Researcher: The surface this nanobody covers takes in a short helix, neighbouring strands and several loops of a bacterial CopC domain-containing protein.

The target sequence is: MDLRPRTLIATLVIALAAAGTMSAHMAYSKSIPAKDAKLNASPDHLQVWFTQDPEPAVSQISLEGPDGEVSLGKTAVGDEQSLVAEVPATLAPGSYTVKWRSAGDDGHVLRGDFAFSIATAE

The starting nanobody is: EVQLVESGGGLVQPGRSLTLSCAASGSGFERDAFGWYRQAPGKQRELVAAIFGDDISKADSVKGRFTISRDNAKNSIYLQMNSLRPEDTALYYCARFHPDLDIENYWGQGTQVTVSS

Modelled complex:
């Protein structure tokens, strides 16, 4: 039986190059609520995961709702390279925008946002 | 209308101390976050230390040697640098981060610290 080279070798090289570039900078990874989530209930916290550990003193989460900015608990570093903020009030139905600021190992400050909504109850 | 003015840099021998100061103008000093960053020749800018309320961040390379503090009465942020090493040689910048994330970060012009015999 002869072992022959496969054309899959070229595909593997391309995948490795893409993976290398994704690890170069801090970036948004995932969140609670998920980006563009449509919820049936008010969340009790917001959490945003990143590709590097957030620096706590330069990191902040804020929330904008239908009636303006919503007060959150103090932003803290959470598990697995995340930021967490408590939502002490029950949020009314409507559209919400989460904004964040953070920095990774190089101290470069990044900003981002994502949205979620809360459905009107019967 | 927000300005940051750094001072206190200079040439010092290894093992000596320096205190950097950053005077901030404008309102909202007590609610803002502040940081000290540094950039050595040929290196990327890095966070040295930051302060926001009771939270402090420090680079591992300066833990136990550098201390960030704030004086709300003087609208000033300080970096106490002890046990200075040649590798601490850099241009040091003060940065200000507003709690309203629609407002951009603000940077000073920098103050040079050189640690050499």
């Amino acid at each position: 039986m002869d072992l022959r080279p496969r054309t899959l070798i070229a595909t593997l090289v391309i995948a490795l190059a893409a993976a290398g570039t994704m690890s170069a900078h801090m970036a948004y990874s995932k969140s609670i609520p998920a980006k563009d989530a449509k919820l049936n209930a008010s969340p009790d916290h917001l959490q945003v995961w990143f590709t590097q550990d957030p620096e706590p003193a330069v990191s902040q989460i804020s929330l904008e709702g239908p009636d303006g900015e919503v007060s959150l608990g103090k932003t803290a570093v959470g598990d697995e390279q995340s930021l967490v903020a408590e939502v002490p009030a029950t949020l009314a139905p409507g559209s919400y925008t989460v904004k964040w600021r953070s920095a990774g190992d190089d101290g470069h400050v990044l900003r981002g946002d994502f949205a979620f909504s809360i459905a009107t109850a019967e | 209308e927000v300005q940051l003015v750094e001072s206190g840099g200079g040439l010092v021998q290894p093992g000596r101390s320096l205190t950097l100061s950053c005077a901030a103008s404008g309102s909202g000093f007590e609610r803002d976050a502040f940081g000290w960053y540094r950039q050595a020749p040929g290196k990327q800018r890095e966070l040295v230390a930051a302060i926001f309320g009771d939270d402090i961040s420090k680079a591992d390379s300066v833990k136990g040697r550098f201390t960030i503090s704030r004086d709300n009465a003087k609208n000033s942020i300080y970096l106490q640098m002890n046990s200075l090493r040649p590798e601490d040689t850099a241009l040091y910048y003060c940065a200000r981060f507003h709690p309203d994330l629609d407002i951009e970060n603000y940077w000073g012009q920098g103050t040079q610290v050189t640690v050499s015999s």

How do the two meet?

Modeller: The binder's CDR2 loop lies by the helix around target A57, CDR3 crosses the strands carrying target K99, R101 and R111, and framework residues meet the loop at target G107. Numbering runs sequentially along each chain, without an antibody scheme. All structures and binding outcomes here are computed, not measured.

Researcher: What does L101H, in the binder's CDR3, do?

Modeller: It scores far below the parent sequence, meaning the best design so far. The leucine rests against target Q60, K99, W100 and R101, while its backbone hydrogen-bonds to R111. The mutant has no reliably predicted binding position, so I can only infer that a polar ring suits this site less than a branched hydrocarbon.

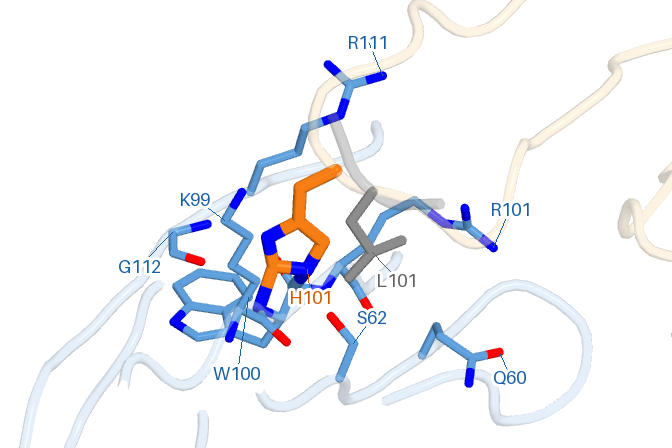
Binder mutation L101H near target Q60, K99, W100 and R101, with the old side chain gray, the new one orange and target residues blue. These views use one predicted model apiece and draw its polar contacts as dashes; only those that persist from model to model count as bonds in the text.

Researcher: And P99A with N105M, in the same loop?

Modeller: That mutant underperforms the parent sequence in silico. Binder P99 only grazes target Q60, and N105 hydrogen-bonds to target R111. The new complex is too uncertain to read. Removing proline may loosen the loop, and methionine is a poor hydrogen-bond partner, but their effects cannot be separated.

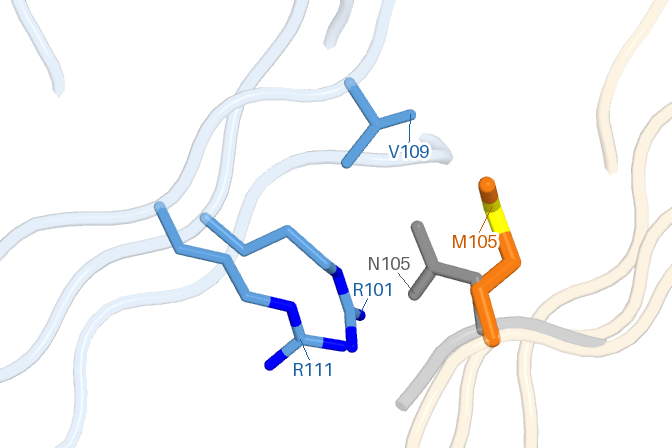
N105M, with the mutant laid onto the parent's pose, near target R101, V109 and R111.

Researcher: How about F52L with D55G, in CDR2?

Modeller: The pair scores below the parent sequence. Leucine still leans on target A57, as phenylalanine does, but glycine gives up the salt bridge to target K74 and hardly reaches A57. Binder S57 also loses its hydrogen bond to the A57 backbone. Those polar losses are a plausible cause, though the leucine may contribute.

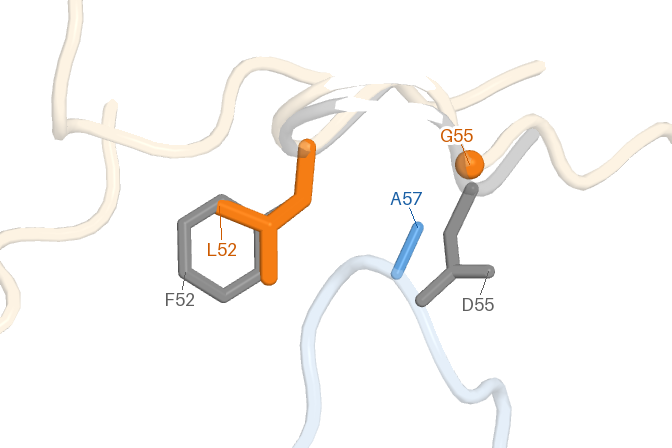
F52L and D55G beside target A57, with the old binder laid onto the new pose.

Researcher: What about F52N alone?

Modeller: It outperforms the parent sequence in silico and is carried forward. Asparagine sits against target A57 just as phenylalanine does, so that contact does not explain the gain. Perhaps a small polar group is easier to accommodate beside the helix than a large ring.

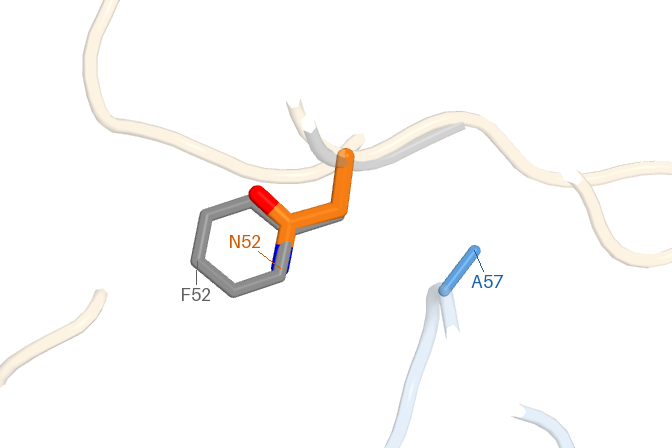
F52N next to target A57, with the old binder superimposed on the new pose.

Researcher: Suppose that position changes again, with N52Q.

Modeller: Glutamine scores below asparagine, which stays. The contact with target A57 survives, but hydrogen bonds elsewhere disappear: between the backbones of binder L47 and target D106, and from the backbone of binder P99 to target Q60. Both side chains are amides, so the extra length may be shifting how the binder sits.

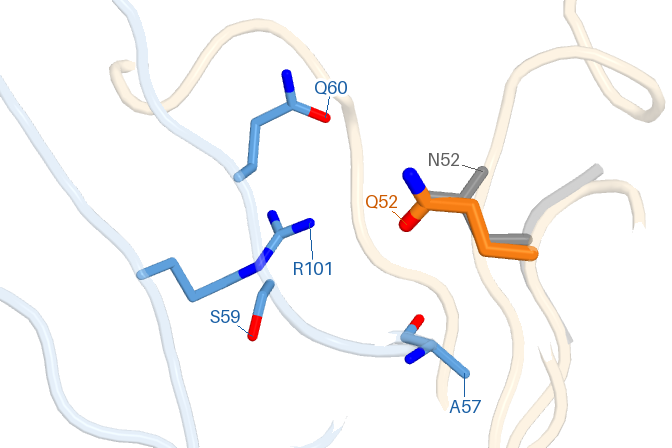
N52Q with target A57, S59, Q60 and R101.

Researcher: What happens with D55T in CDR2 plus N105D in CDR3?

Modeller: This mutant scores above the parent sequence, and both mutations are kept. Threonine stays against target P56 and A57, replacing the salt bridge to K74 with a hydrogen bond. Binder position 105 makes the opposite trade, from a hydrogen bond to a salt bridge with target R111. The backbone bond from binder P99 to target Q60 is lost. An acid should suit that arginine-rich patch, but neither mutation can take the credit alone.

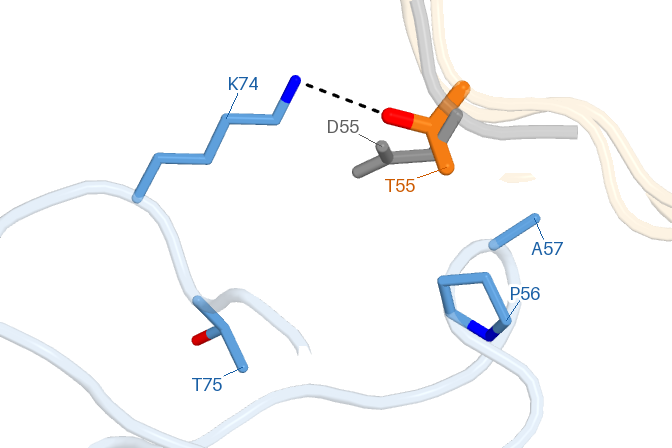
D55T among target P56, A57, K74 and T75.

Researcher: And A50F together with N52I, both in CDR2?

Modeller: They underperform by a wide margin in silico. In the parent sequence, binder A50 just brushes target A57 and V58, and N52 lies against A57. The mutant cannot be placed with confidence. A bulky ring could crowd the helix, and isoleucine removes a polar group, so either change may matter.

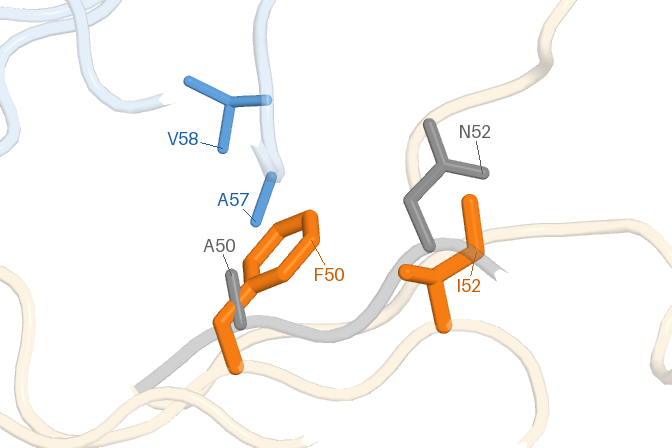
A50F and N52I near target A57 and V58.

Researcher: Back in CDR3, how does D102E fare?

Modeller: It scores below the parent sequence. Either acid forms a salt bridge with target K99 while sitting near the like charge of target E64, and glutamate also presses against both. Elsewhere, binder D100 gains contact with target E69, binder L101 a backbone hydrogen bond to target S62, and binder D105 a salt bridge with target R101, while binder L47 loses touch with target E55. These contacts do not readily explain the drop, although pressing an acid against E64 may be costly.

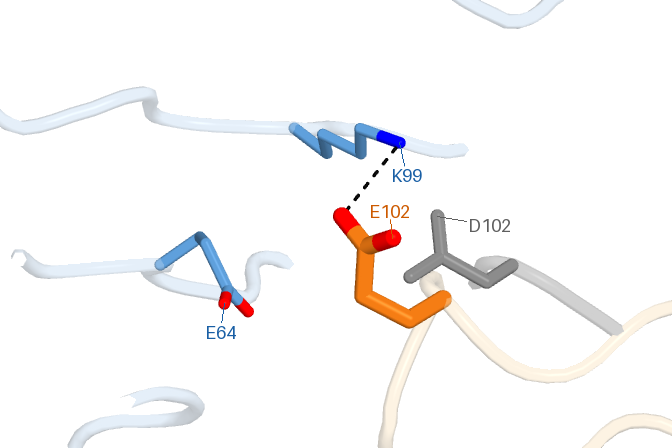
D102E with target E64 and K99.

Researcher: What about I51L in CDR2, combined with D102Y?

Modeller: The combination underperforms the parent sequence in silico. Binder position 51 only skims target A57 with either residue. Tyrosine lies against target E64 and K99 but cannot form the salt bridge. Losing that charge pair may outweigh the added packing, including a new contact between binder L101 and target I61, though I51L cannot be ruled out.

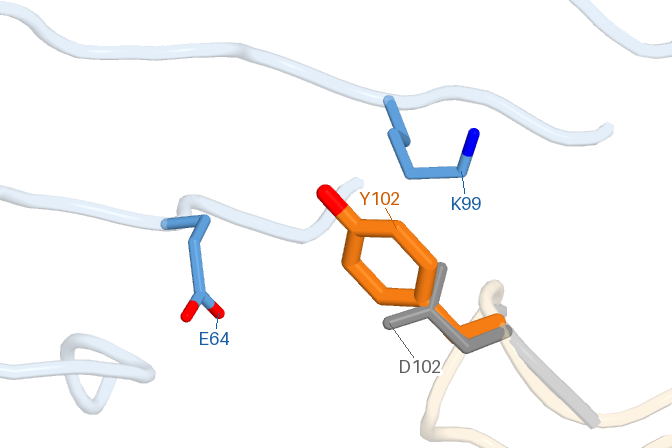
D102Y beside target E64 and K99.

Researcher: How do T55I and L101Y do together?

Modeller: They score far below the parent sequence. Isoleucine keeps contact with target P56 and A57 but cannot hydrogen-bond to K74. Tyrosine meets target K99 and R111, giving up leucine's contacts with target Q60, S62, W100 and R101 and the backbone hydrogen bond to R111. As with histidine, a ring seems to fit badly at binder position 101, although here the cost may be shared.

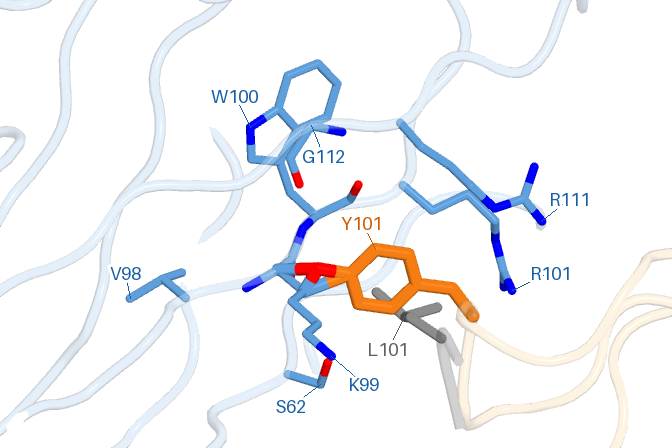
L101Y among target S62, K99, W100, R101 and R111.

Researcher: And neighbouring glutamines in CDR3, L101Q and D102Q?

Modeller: In silico, this mutant underperforms the parent sequence. Binder Q101 touches target K99 and hydrogen-bonds to target R101, but lacks leucine's broad packing. Binder Q102 hydrogen-bonds to target E64, relieving the charge repulsion while surrendering the K99 salt bridge. The new hydrogen bonds apparently do not repay what is lost.

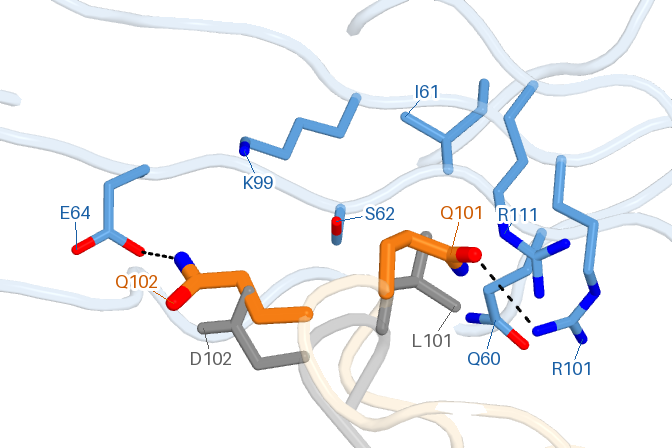
L101Q and D102Q with target Q60, S62, E64, K99, R101 and R111.

Researcher: What does T55K do in CDR2?

Modeller: Lysine scores below threonine. It still rests on target P56 and A57, but its hydrogen bond goes to the backbone of target T75 instead of to K74. Placing a positive charge near that target lysine may be unfavourable.

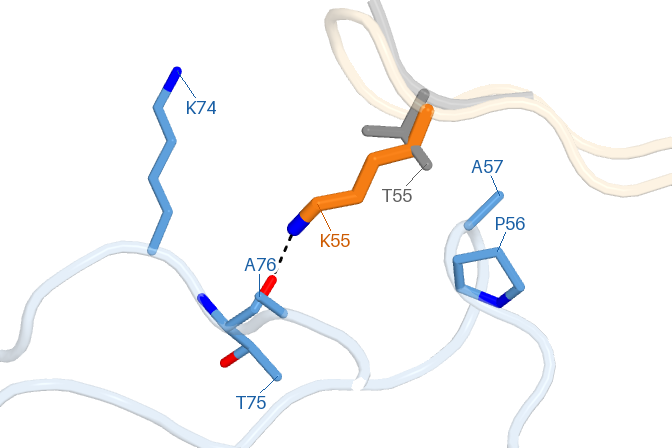
T55K near target P56, A57, K74 and T75.

Researcher: How about H98Y, in CDR3?

Modeller: The mutant outperforms the parent sequence in silico, so Y98 is kept. Both residues hydrogen-bond to target R101 through the binder's backbone, and tyrosine shows no new contact. Binder D100, however, no longer sits close to the like charge of target E69. The benefit may therefore be indirect, through the shape of the loop.

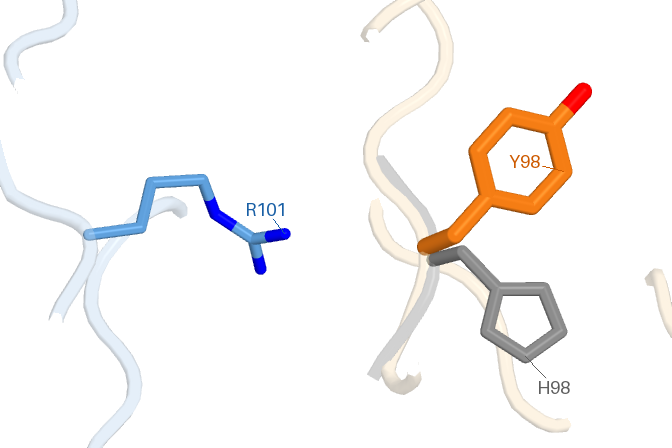
H98Y beside target R101.

Researcher: And next door, F97L?

Modeller: That scores below the parent sequence. Phenylalanine spans target V58, R101 and V109, linking helix, strand and loop. Leucine no longer reaches V109, and the backbone hydrogen bond between binder L47 and target D106 goes too. The broad ring probably fills this space better.

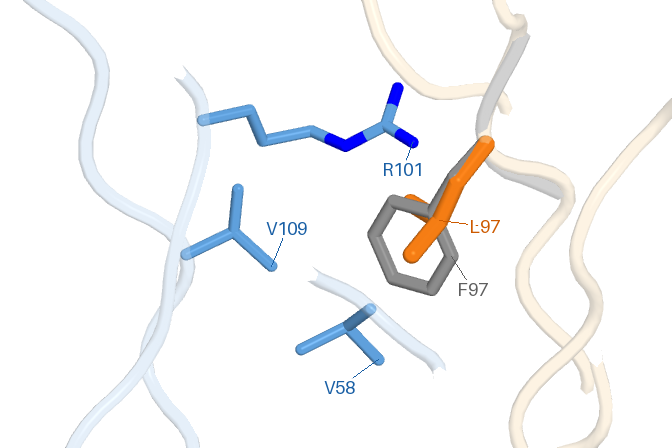
F97L with target V58, R101 and V109.

Researcher: What comes of E104D, also in CDR3?

Modeller: It scores about level with the parent sequence, which keeps E104. Either acid makes only glancing contact with target R111, so shortening the side chain presumably has little to disturb.

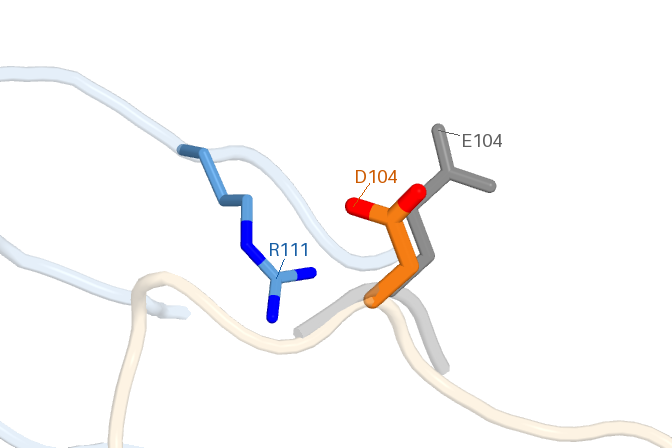
E104D near target R111.

Researcher: What about A50E in CDR2?

Modeller: It underperforms heavily in silico. Alanine lies just within reach of target A57 and V58, and with glutamate no dependable arrangement of the complex emerges. Taken with the mutant containing A50F, this suggests little room here, and burying a charge could add to the cost.

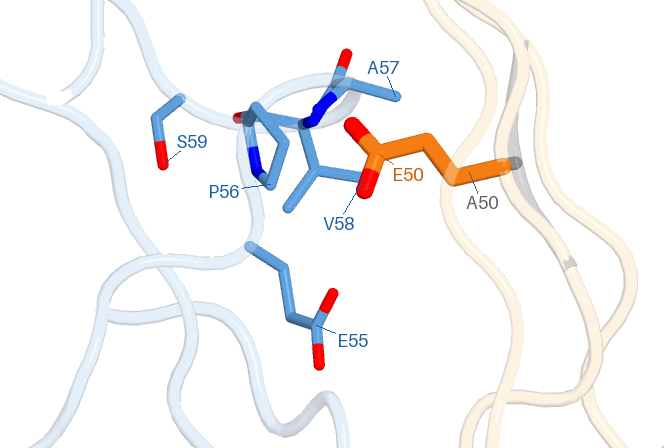
A50E, with the mutant laid onto the parent's pose, near target E55, P56, A57, V58 and S59.

Researcher: And F97Y with D105A, in CDR3?

Modeller: Together they score below the parent sequence. Tyrosine keeps the ring's contacts with target V58, R101 and V109, but alanine loses the salt bridge and scarcely meets target R111. In the framework, binder Y37 stops packing against target G107, and binder L47 loses both its contact with target E55 and its backbone bond to D106. The missing charge is a likely contributor, though the added hydroxyl could also matter.

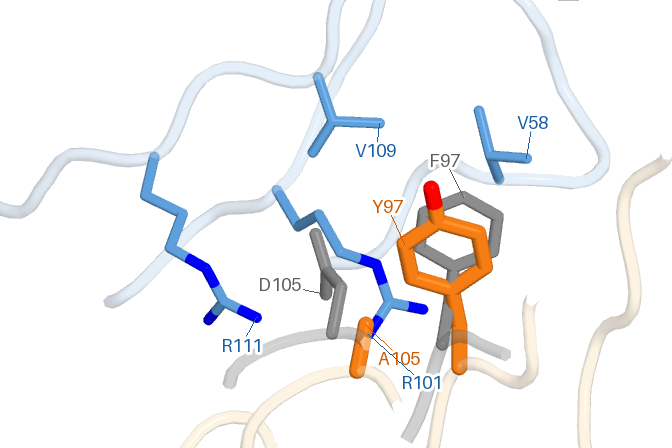
F97Y and D105A among target V58, R101, V109 and R111.

Researcher: Which design comes out best overall?

Modeller: The one carrying F52N, D55T, H98Y and N105D. It scores far above the starting nanobody, and its interface is predicted with confidence.

Its sequence is: EVQLVESGGGLVQPGRSLTLSCAASGSGFERDAFGWYRQAPGKQRELVAAINGDTISKADSVKGRFTISRDNAKNSIYLQMNSLRPEDTALYYCARFYPDLDIEDYWGQGTQVTVSS

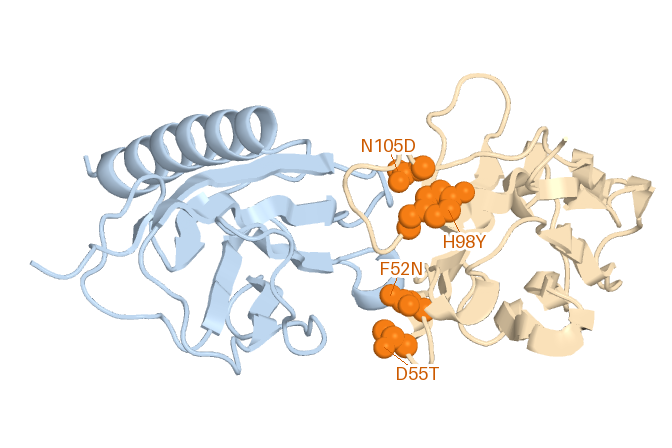
The whole final complex, with the target pale blue, the binder pale orange and the side chains that differ from the start as orange spheres.

Researcher: So what does this target want from a binder?

Modeller: The predictions favour a CDR3 with hydrophobic anchors and well-placed acids. Binder F97 covers target V58, R101 and V109, while binder L101 settles among target Q60, S62, K99, W100 and R101. Aspartates at binder positions 102 and 105 pair with target K99 and R111, respectively. Tyrosine is preferred to histidine at 98, and the backbones of binder Y98, L101 and I103 hydrogen-bond to the target's arginines.

At the helix, they favour small residues in CDR2: alanine at 50, asparagine at 52 and threonine at 55, the last supported as a gain only alongside D105. In the final model, T55 rests on target P56 and A57 without the K74 hydrogen bond. Binder S57 hydrogen-bonds to target E55 and A57, and framework Y37 and L47 hold the target loop around G107, although no mutant tests those positions.

The predictions argue against bulk or charge at binder position 50, larger side chains at 52, lysine at 55, shrinking F97, and rings or polar groups at 101. They also disfavour lengthening D102, and the mutants that remove the acid at 102 or 105. Added contacts alone do not ensure better predicted binding, since size and charge also appear to need to match each patch.